The target was arginine--tRNA ligase from Gammaproteobacteria.

Target sequence: MVEAVAIGSVKYSDLSKNRTTDYVFDWDNMLTFEGNTAPYMQYAYTRIRSIFARANIDENALSGSIQLNEPKERALAVKLLQFEEALNGVAKEGMPHILCQYLYELAGSFSSFYEACPILNAEETTKNSRLKLAALTAKTLKQGLDLLGIKTVEKM

Starting minibinder sequence: GDQLIVEGTVDLDLEDYELYVLVFPIRYVSAYPSEDADVDGNEFEFTVDLDIDLEDGDQSIVEVDIFDANGNIVFKEVVVYTASNN

Computed backbone of the complex, before any changes:
Amino acid sequence: MVEAVAIGSVKYSDLSKNRTTDYVFDWDNMLTFEGNTAPYMQYAYTRIRSIFARANIDENALSGSIQLNEPKERALAVKLLQFEEALNGVAKEGMPHILCQYLYELAGSFSSFYEACPILNAEETTKNSRLKLAALTAKTLKQGLDLLGIKTVEKM
Amino acid sequence: GDQLIVEGTVDLDLEDYELYVLVFPIRYVSAYPSEDADVDGNEFEFTVDLDIDLEDGDQSIVEVDIFDANGNIVFKEVVVYTASNN
């Protein structure tokens, strides 16, 4: 069976010189799940896995240190550091929605980083640093989703 | 399995750009990326083979990214596609 999806165009002249066209991901279009954010978080994890597949890079073989030179790199790093606090909230309060909200925010922070900070075409030191941030984000999403019993993509 | 045609137009001459699609069928929690776009001027078409069969009402997240030579995103669109009877 063949299905077709039409993707529209964006007026290039309005945005072209300084910014690419940005389509804000509209979570409300996803609300066929009645406020369930699981698909968005599953998708965010999948997108990171796709980056490593495209590059044919073993996320466990990355070298070098993390560099936080851009605002979106720093924002993502700060969000990542909050994971243990989110886990404590769940453990102490018995409120898994705290972890859900954290993971949703982490996915959004990665999306902003992804859009603002080229990964695969960056010079080697920057590329390795940004891949490390992506790998840590994927691991954090995976760990959080596992705790919530939310399945994640297994093959890429 | 099903085949999803992801096509569109942009206000760019696509010969100089790198195009990428990711299809994520939500119910199956599966991923189908491709970089193999057929390009004609400002029109693109991906043919994405799924190893599953979508049922009526199944939703998939579909992302198309277009990158310039420096790796900057110059076009990005994310849509939710809902399968219907064929």

Every structure and binding outcome described here came from computational prediction, not from measurement.

## Step 1: L4A

Predicted affinity for the target fell after the binder mutation L4A. In the first strand, L4 had rested against target E3 and V5, whereas alanine only grazed V5. The binder shifted and made new contacts elsewhere, but these apparently did not repay the lost packing. The starting design remained the parent, the best design so far.

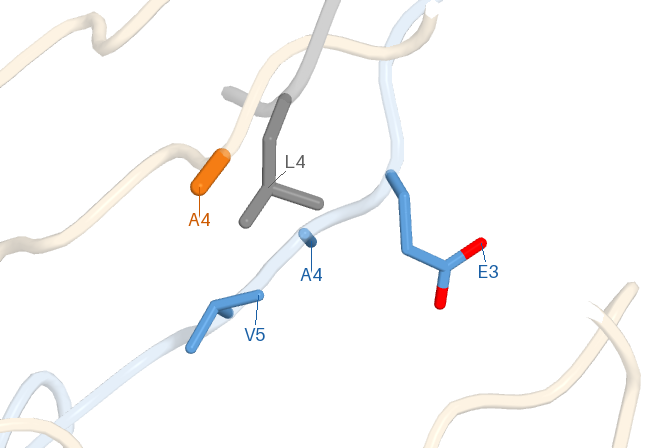
L4A near target E3, A4 and V5, with the old side chain gray, the new one orange and target residues blue. Here and below, any dashes link polar atoms that lie close in one sampled model; only those that persist from model to model count as bonds in the text.

## Step 2: V79G

Taken on its own, V79G appeared to disfavor binding in the model. V79, in the seventh strand, had brushed target V5; in the shifted complex, glycine brushed target Y12, F25 and M30. Such faint contacts explained little, though glycine's flexibility may have loosened the strand.

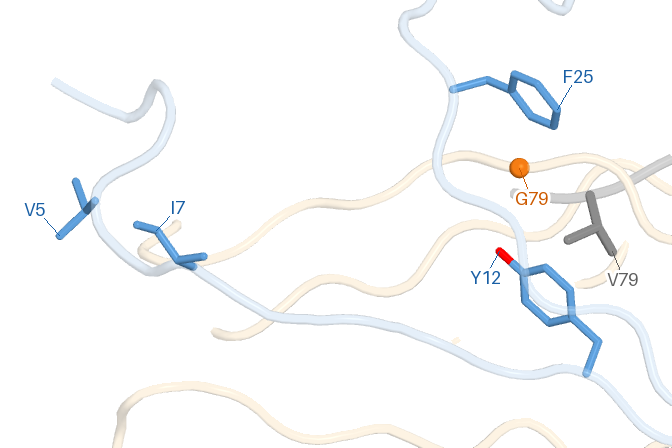
V79G with target V5, I7, Y12 and F25.

## Step 3: G71H

Predicted binding by the G71H variant trailed that of the parent. The loop glycine had scarcely reached target P118 and N121, while histidine hydrogen-bonded to target R54 and leaned on L120. However, the binder moved, and its L22 lost packing against target T46 and R47, as did its E63 against target Y43. The new loop contacts probably cost more than they supplied.

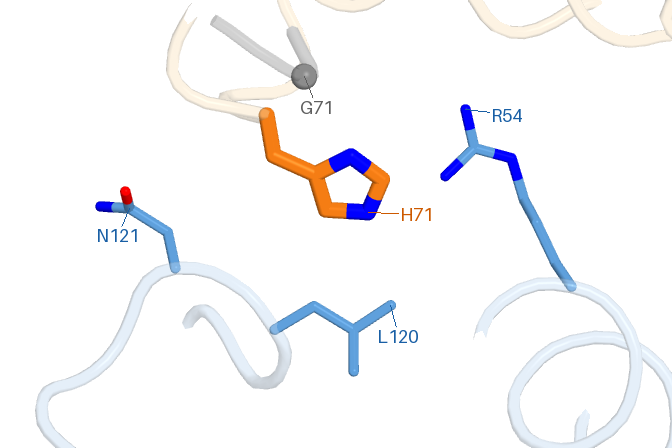
G71H with target R54, L120 and N121.

## Step 4: I61V

In this model, I61V appeared to leave the binder better at binding the target. I61, in the sixth strand, had packed against target M30 and Y43. Valine, one carbon smaller but still branched and suited to a strand, kept only the contact with Y43. It may have fitted more easily, although the contacts alone did not explain the gain. I61V was carried forward.

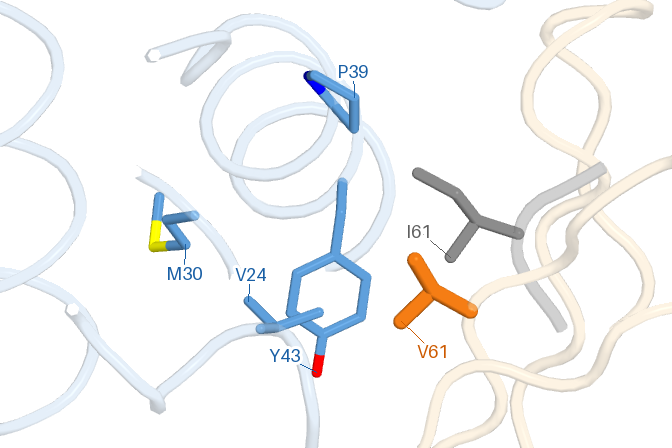
I61V with target V24, M30, P39 and Y43.

## Step 5: V80T

Computed affinity dropped sharply after V80T. In the new parent, V80 of the seventh strand made only light contact with target Y23. The variant could not be placed reliably on the target, so its contacts were unknown. Threonine resembles valine in shape, which suggested that the polar hydroxyl was the difficulty.

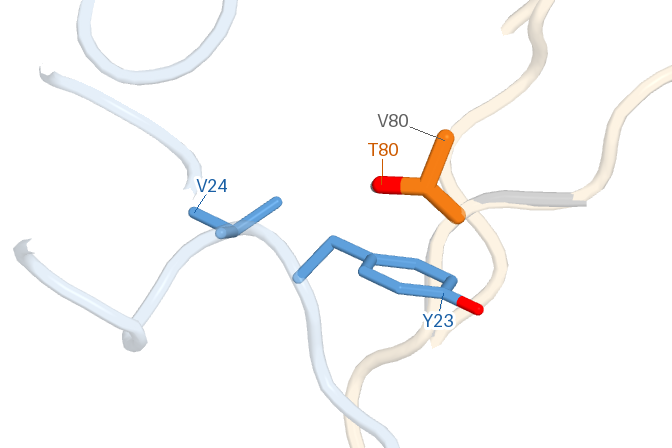
V80T laid onto the parent's pose, with target Y23 and V24.

## Step 6: V78N

By itself, V78N was predicted to disfavor binding strongly. V78, on the same face of the seventh strand as V80, had lightly touched target F25 and Y43. No dependable arrangement emerged for the variant. A polar amide was plausibly a poor neighbor for those aromatic rings, and asparagine also favors strands less than valine does.

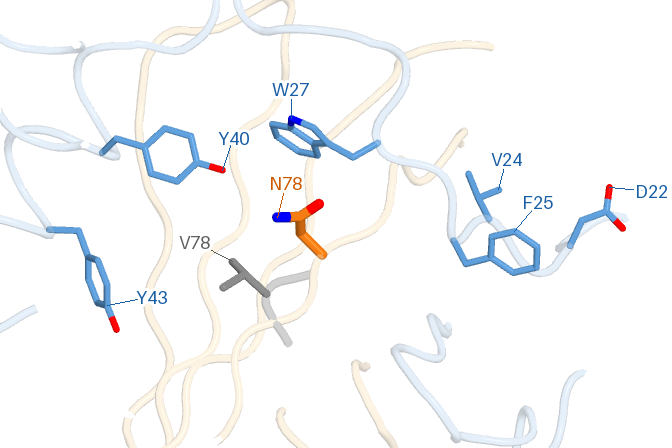
V78N with target residues including F25, W27, Y40 and Y43.

## Step 7: Q3V

Modelled binding by the Q3V variant fell far behind that of the parent. Q3, in the first strand, had only skimmed target E3, V5 and A6 in this parent, and with valine the binder's position became uncertain. Those slight contacts did not account for so large a loss.

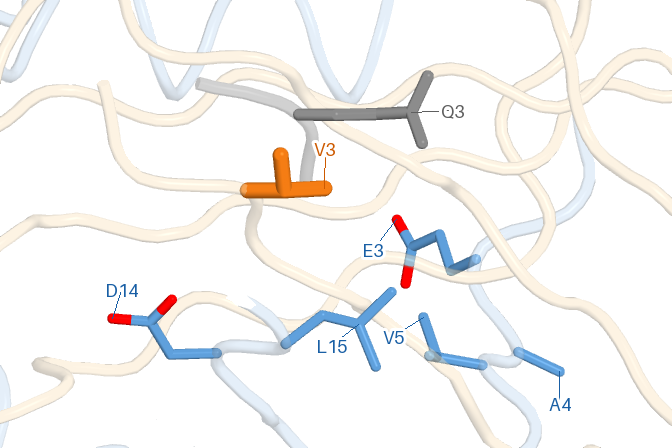
Q3V with target E3, A4, V5, D14 and L15.

## Step 8: V78E

In the prediction, V78E left the binder much worse at binding the target. It put a charge where valine had grazed target F25 and Y43, and the complex again could not be modelled with confidence. Together with V78N, this suggested that the position needed a nonpolar, strand-favoring residue.

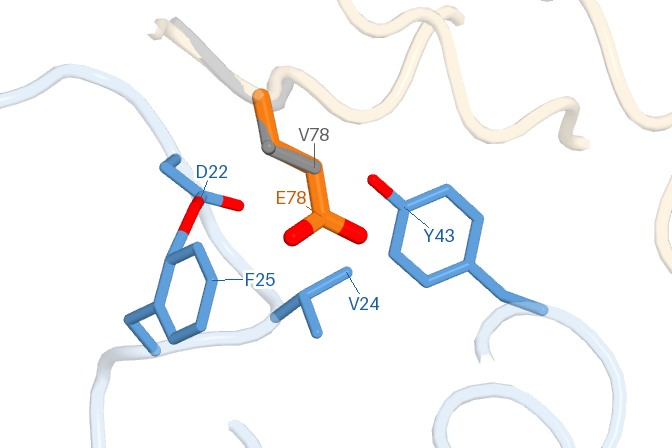
V78E laid onto the parent's pose, with target D22, V24, F25 and Y43.

## Step 9: Y20F

Expected affinity was greatly reduced after Y20F. In the second strand, Y20 had hydrogen-bonded to S50 and lain against R54, both on a target helix. Phenylalanine kept the contact with R54 but lost the hydrogen bond, and the binder shifted. Since the mutation removed only a hydroxyl, that bond probably helped to hold the binder in place.

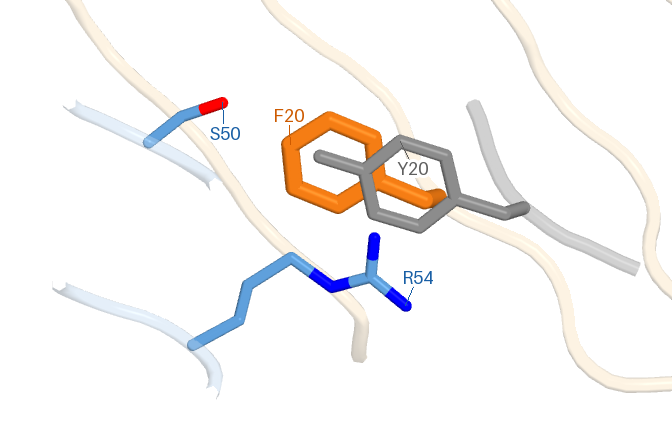
Y20F with target S50 and R54.

## Step 10: K76L

Taken alone, K76L appeared to favor binding in the model. K76, in the seventh strand, had formed a salt bridge with target E115 but also sat near the positive charge of target R47. Leucine packed against target Y114 and E115 in an adjusted pose. Relief from repulsion and added nonpolar contact likely outweighed the lost salt bridge. K76L joined I61V in the parent.

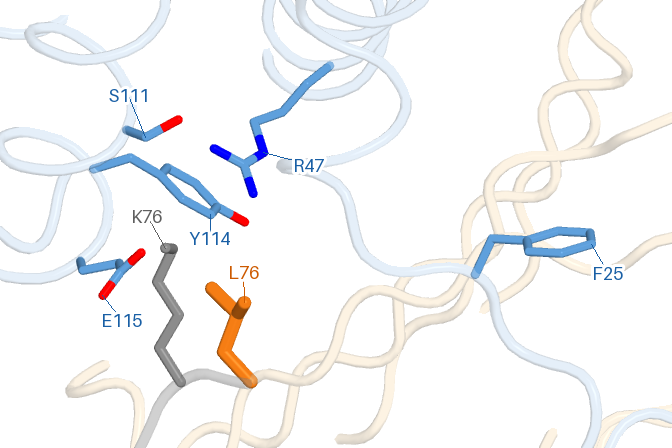
K76L with target F25, R47, S111, Y114 and E115.

## Step 11: A31G

Predicted binding by the A31G variant resembled that of the parent. The loop alanine had rested on target M156, whereas glycine only brushed it and target T46, V153 and K155. Binder P33 took up packing against M156, perhaps compensating for the missing methyl group. The mutation was not kept.

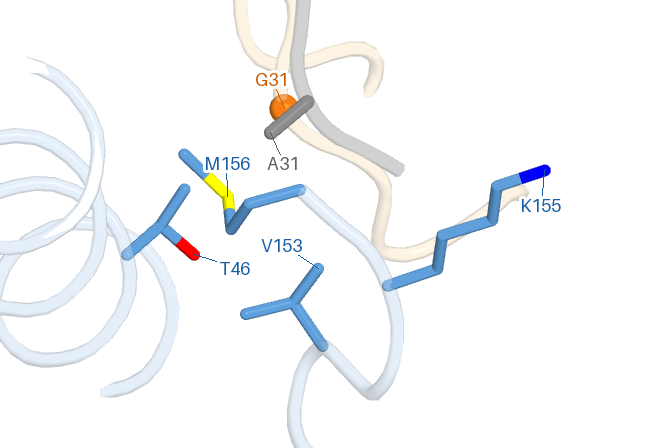
A31G with target T46, V153, K155 and M156.

## Step 12: E77K

In this model, E77K appeared to leave the binder no better or worse at binding. E77, in the seventh strand, had lain against target I7, while lysine found no consistent partner. Neither that contact nor the negative charge seemed important in this parent, which retained E77.

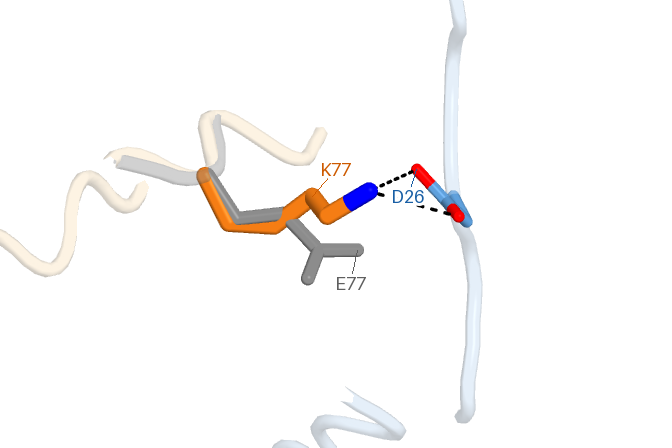
E77K with target D26, the parent laid onto the variant's pose.

## Step 13: Y81R

Predicted affinity improved after Y81R. In the seventh strand, Y81 had hydrogen-bonded to target E3 and packed against E3 and V5. Arginine instead formed a salt bridge with target D22, and the binder repositioned. Binder E77 gained a hydrogen bond to the backbone of target G8 and contact with target V24. Binder V78 lost contact with target W27 but made a backbone hydrogen bond with target F25.

The new charge pair may thus have helped to align the strand along this target loop. Y81R was carried forward with I61V and K76L.

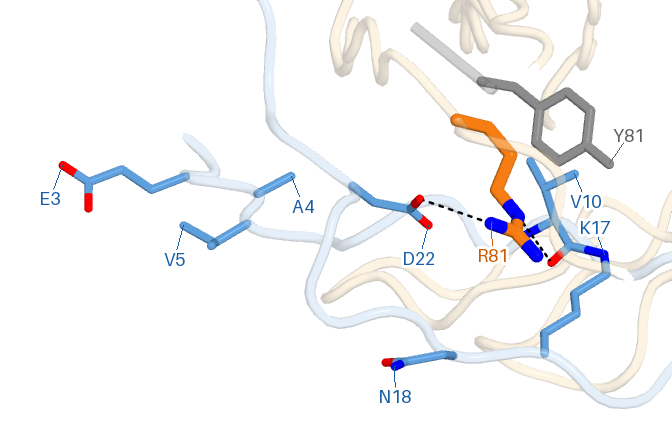
Y81R with target residues including E3, V5 and D22.

## Step 14: P33E

On its own, P33E was predicted to disfavor binding. P33, in the third strand, had no stable target contact, and glutamate added a hydrogen bond to target S50. The binder moved and gained contacts near its N-terminus, but its L76 left target Y114, its E77 left target V24, and its V80 lost a backbone hydrogen bond with target Y23. These seventh-strand losses probably outweighed the gains.

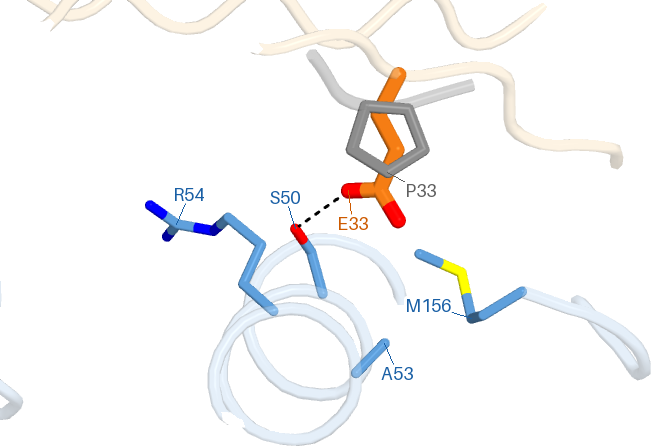
P33E with target S50, A53, R54 and M156.

## Step 15: N70D

Computed binding by the N70D variant was about level with that of the parent. The loop asparagine had only just reached target N121, and aspartate made similarly faint contact with target P118 and N121. The added charge seemed to matter little at this edge of the interface, and the parent stayed unchanged.

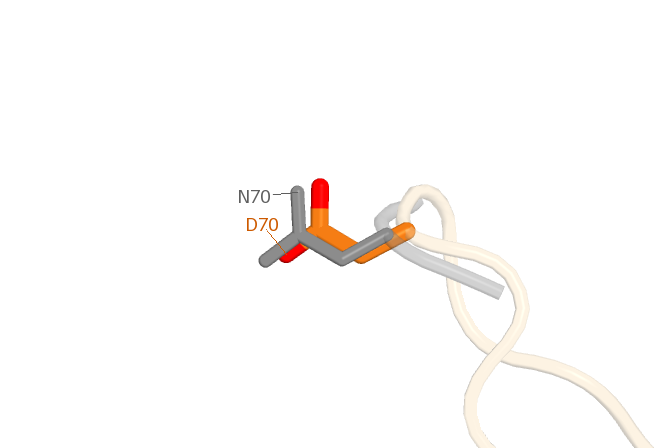
N70D, with no target residue close enough to be drawn.

## Step 16: A31E

In the model, A31E left the binder far worse at binding the target. Glutamate kept the loop's contact with target M156, added packing against target T46 and formed a salt bridge with target R49. Yet the binder shifted, and its E77, V78 and V80 lost their hydrogen bonds to the target backbone at G8, F25 and Y23. As with P33E, a local gain seemed to come at the expense of the seventh strand.

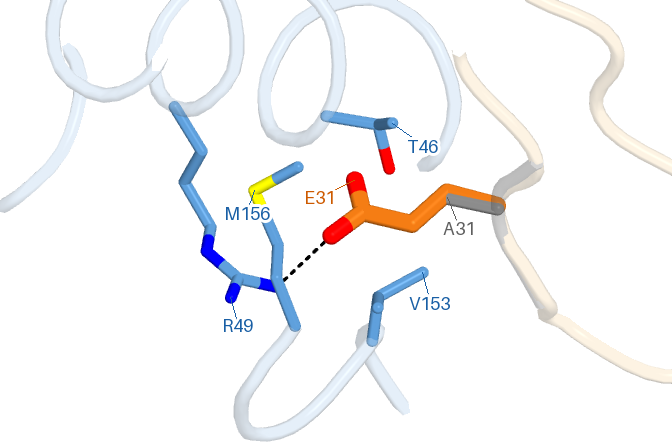
A31E with target T46, R49, V153 and M156, the parent laid onto the variant's pose.

## Step 17: G71H

Predicted affinity fell steeply when G71H was tried on the current parent. Where glycine had skimmed target P118 and N121, histidine now packed against N121. In the altered pose, binder F24 reached target V153, but binder E77 lost target V24 and binder R81 lost its salt bridge with target D22. In both parents, a bulky residue in this loop appeared to displace more useful contacts.

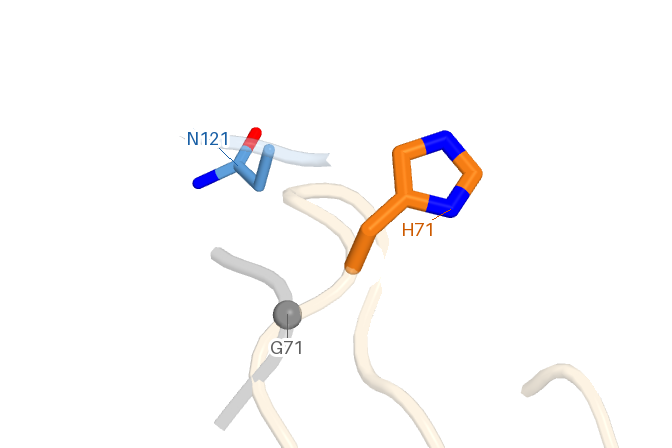
G71H with target N121.

## The resulting design

The best design combined I61V, K76L and Y81R. It was predicted to bind far better than the starting design, and its interface was modelled with confidence.

Final sequence: GDQLIVEGTVDLDLEDYELYVLVFPIRYVSAYPSEDADVDGNEFEFTVDLDIDLEDGDQSVVEVDIFDANGNIVFLEVVVRTASNN

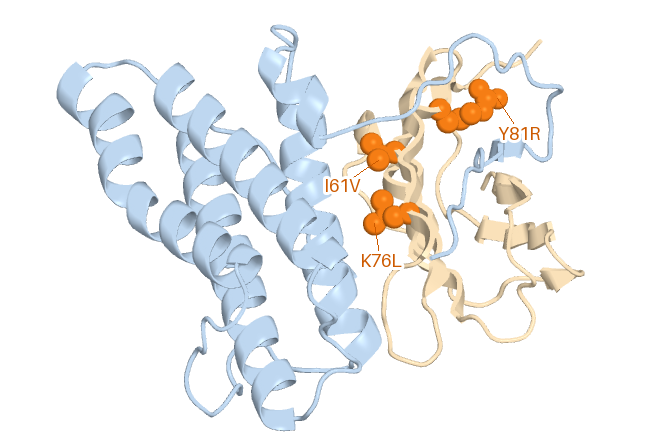
The final complex, with the target pale blue, the binder pale orange and side chains that differ from the start as orange spheres.

Against the target's helices, the predictions favored tyrosine at binder position 20, with its hydroxyl reaching target S50, a compact valine at 61 against target Y43, and leucine rather than lysine at 76 beside target Y114 and E115. The binder's nonpolar L22 and F24 also packed against helical surface, while its acidic E35, E63 and D65 paired with target R54, R47 and Y114, respectively, although these five positions were never varied.

Along the target loop from D22 to F25, the predictions favored nonpolar, strand-forming valines at binder positions 78 and 80, which made backbone hydrogen bonds, and arginine at 81 to meet target D22. They disfavored polar replacements at 78 and 80, and, in earlier parents, glycine at 79, valine at 3 and alanine at 4. They also favored keeping binder positions 31 and 71 small and avoiding glutamate at 33, since new contacts there came with losses elsewhere in the interface.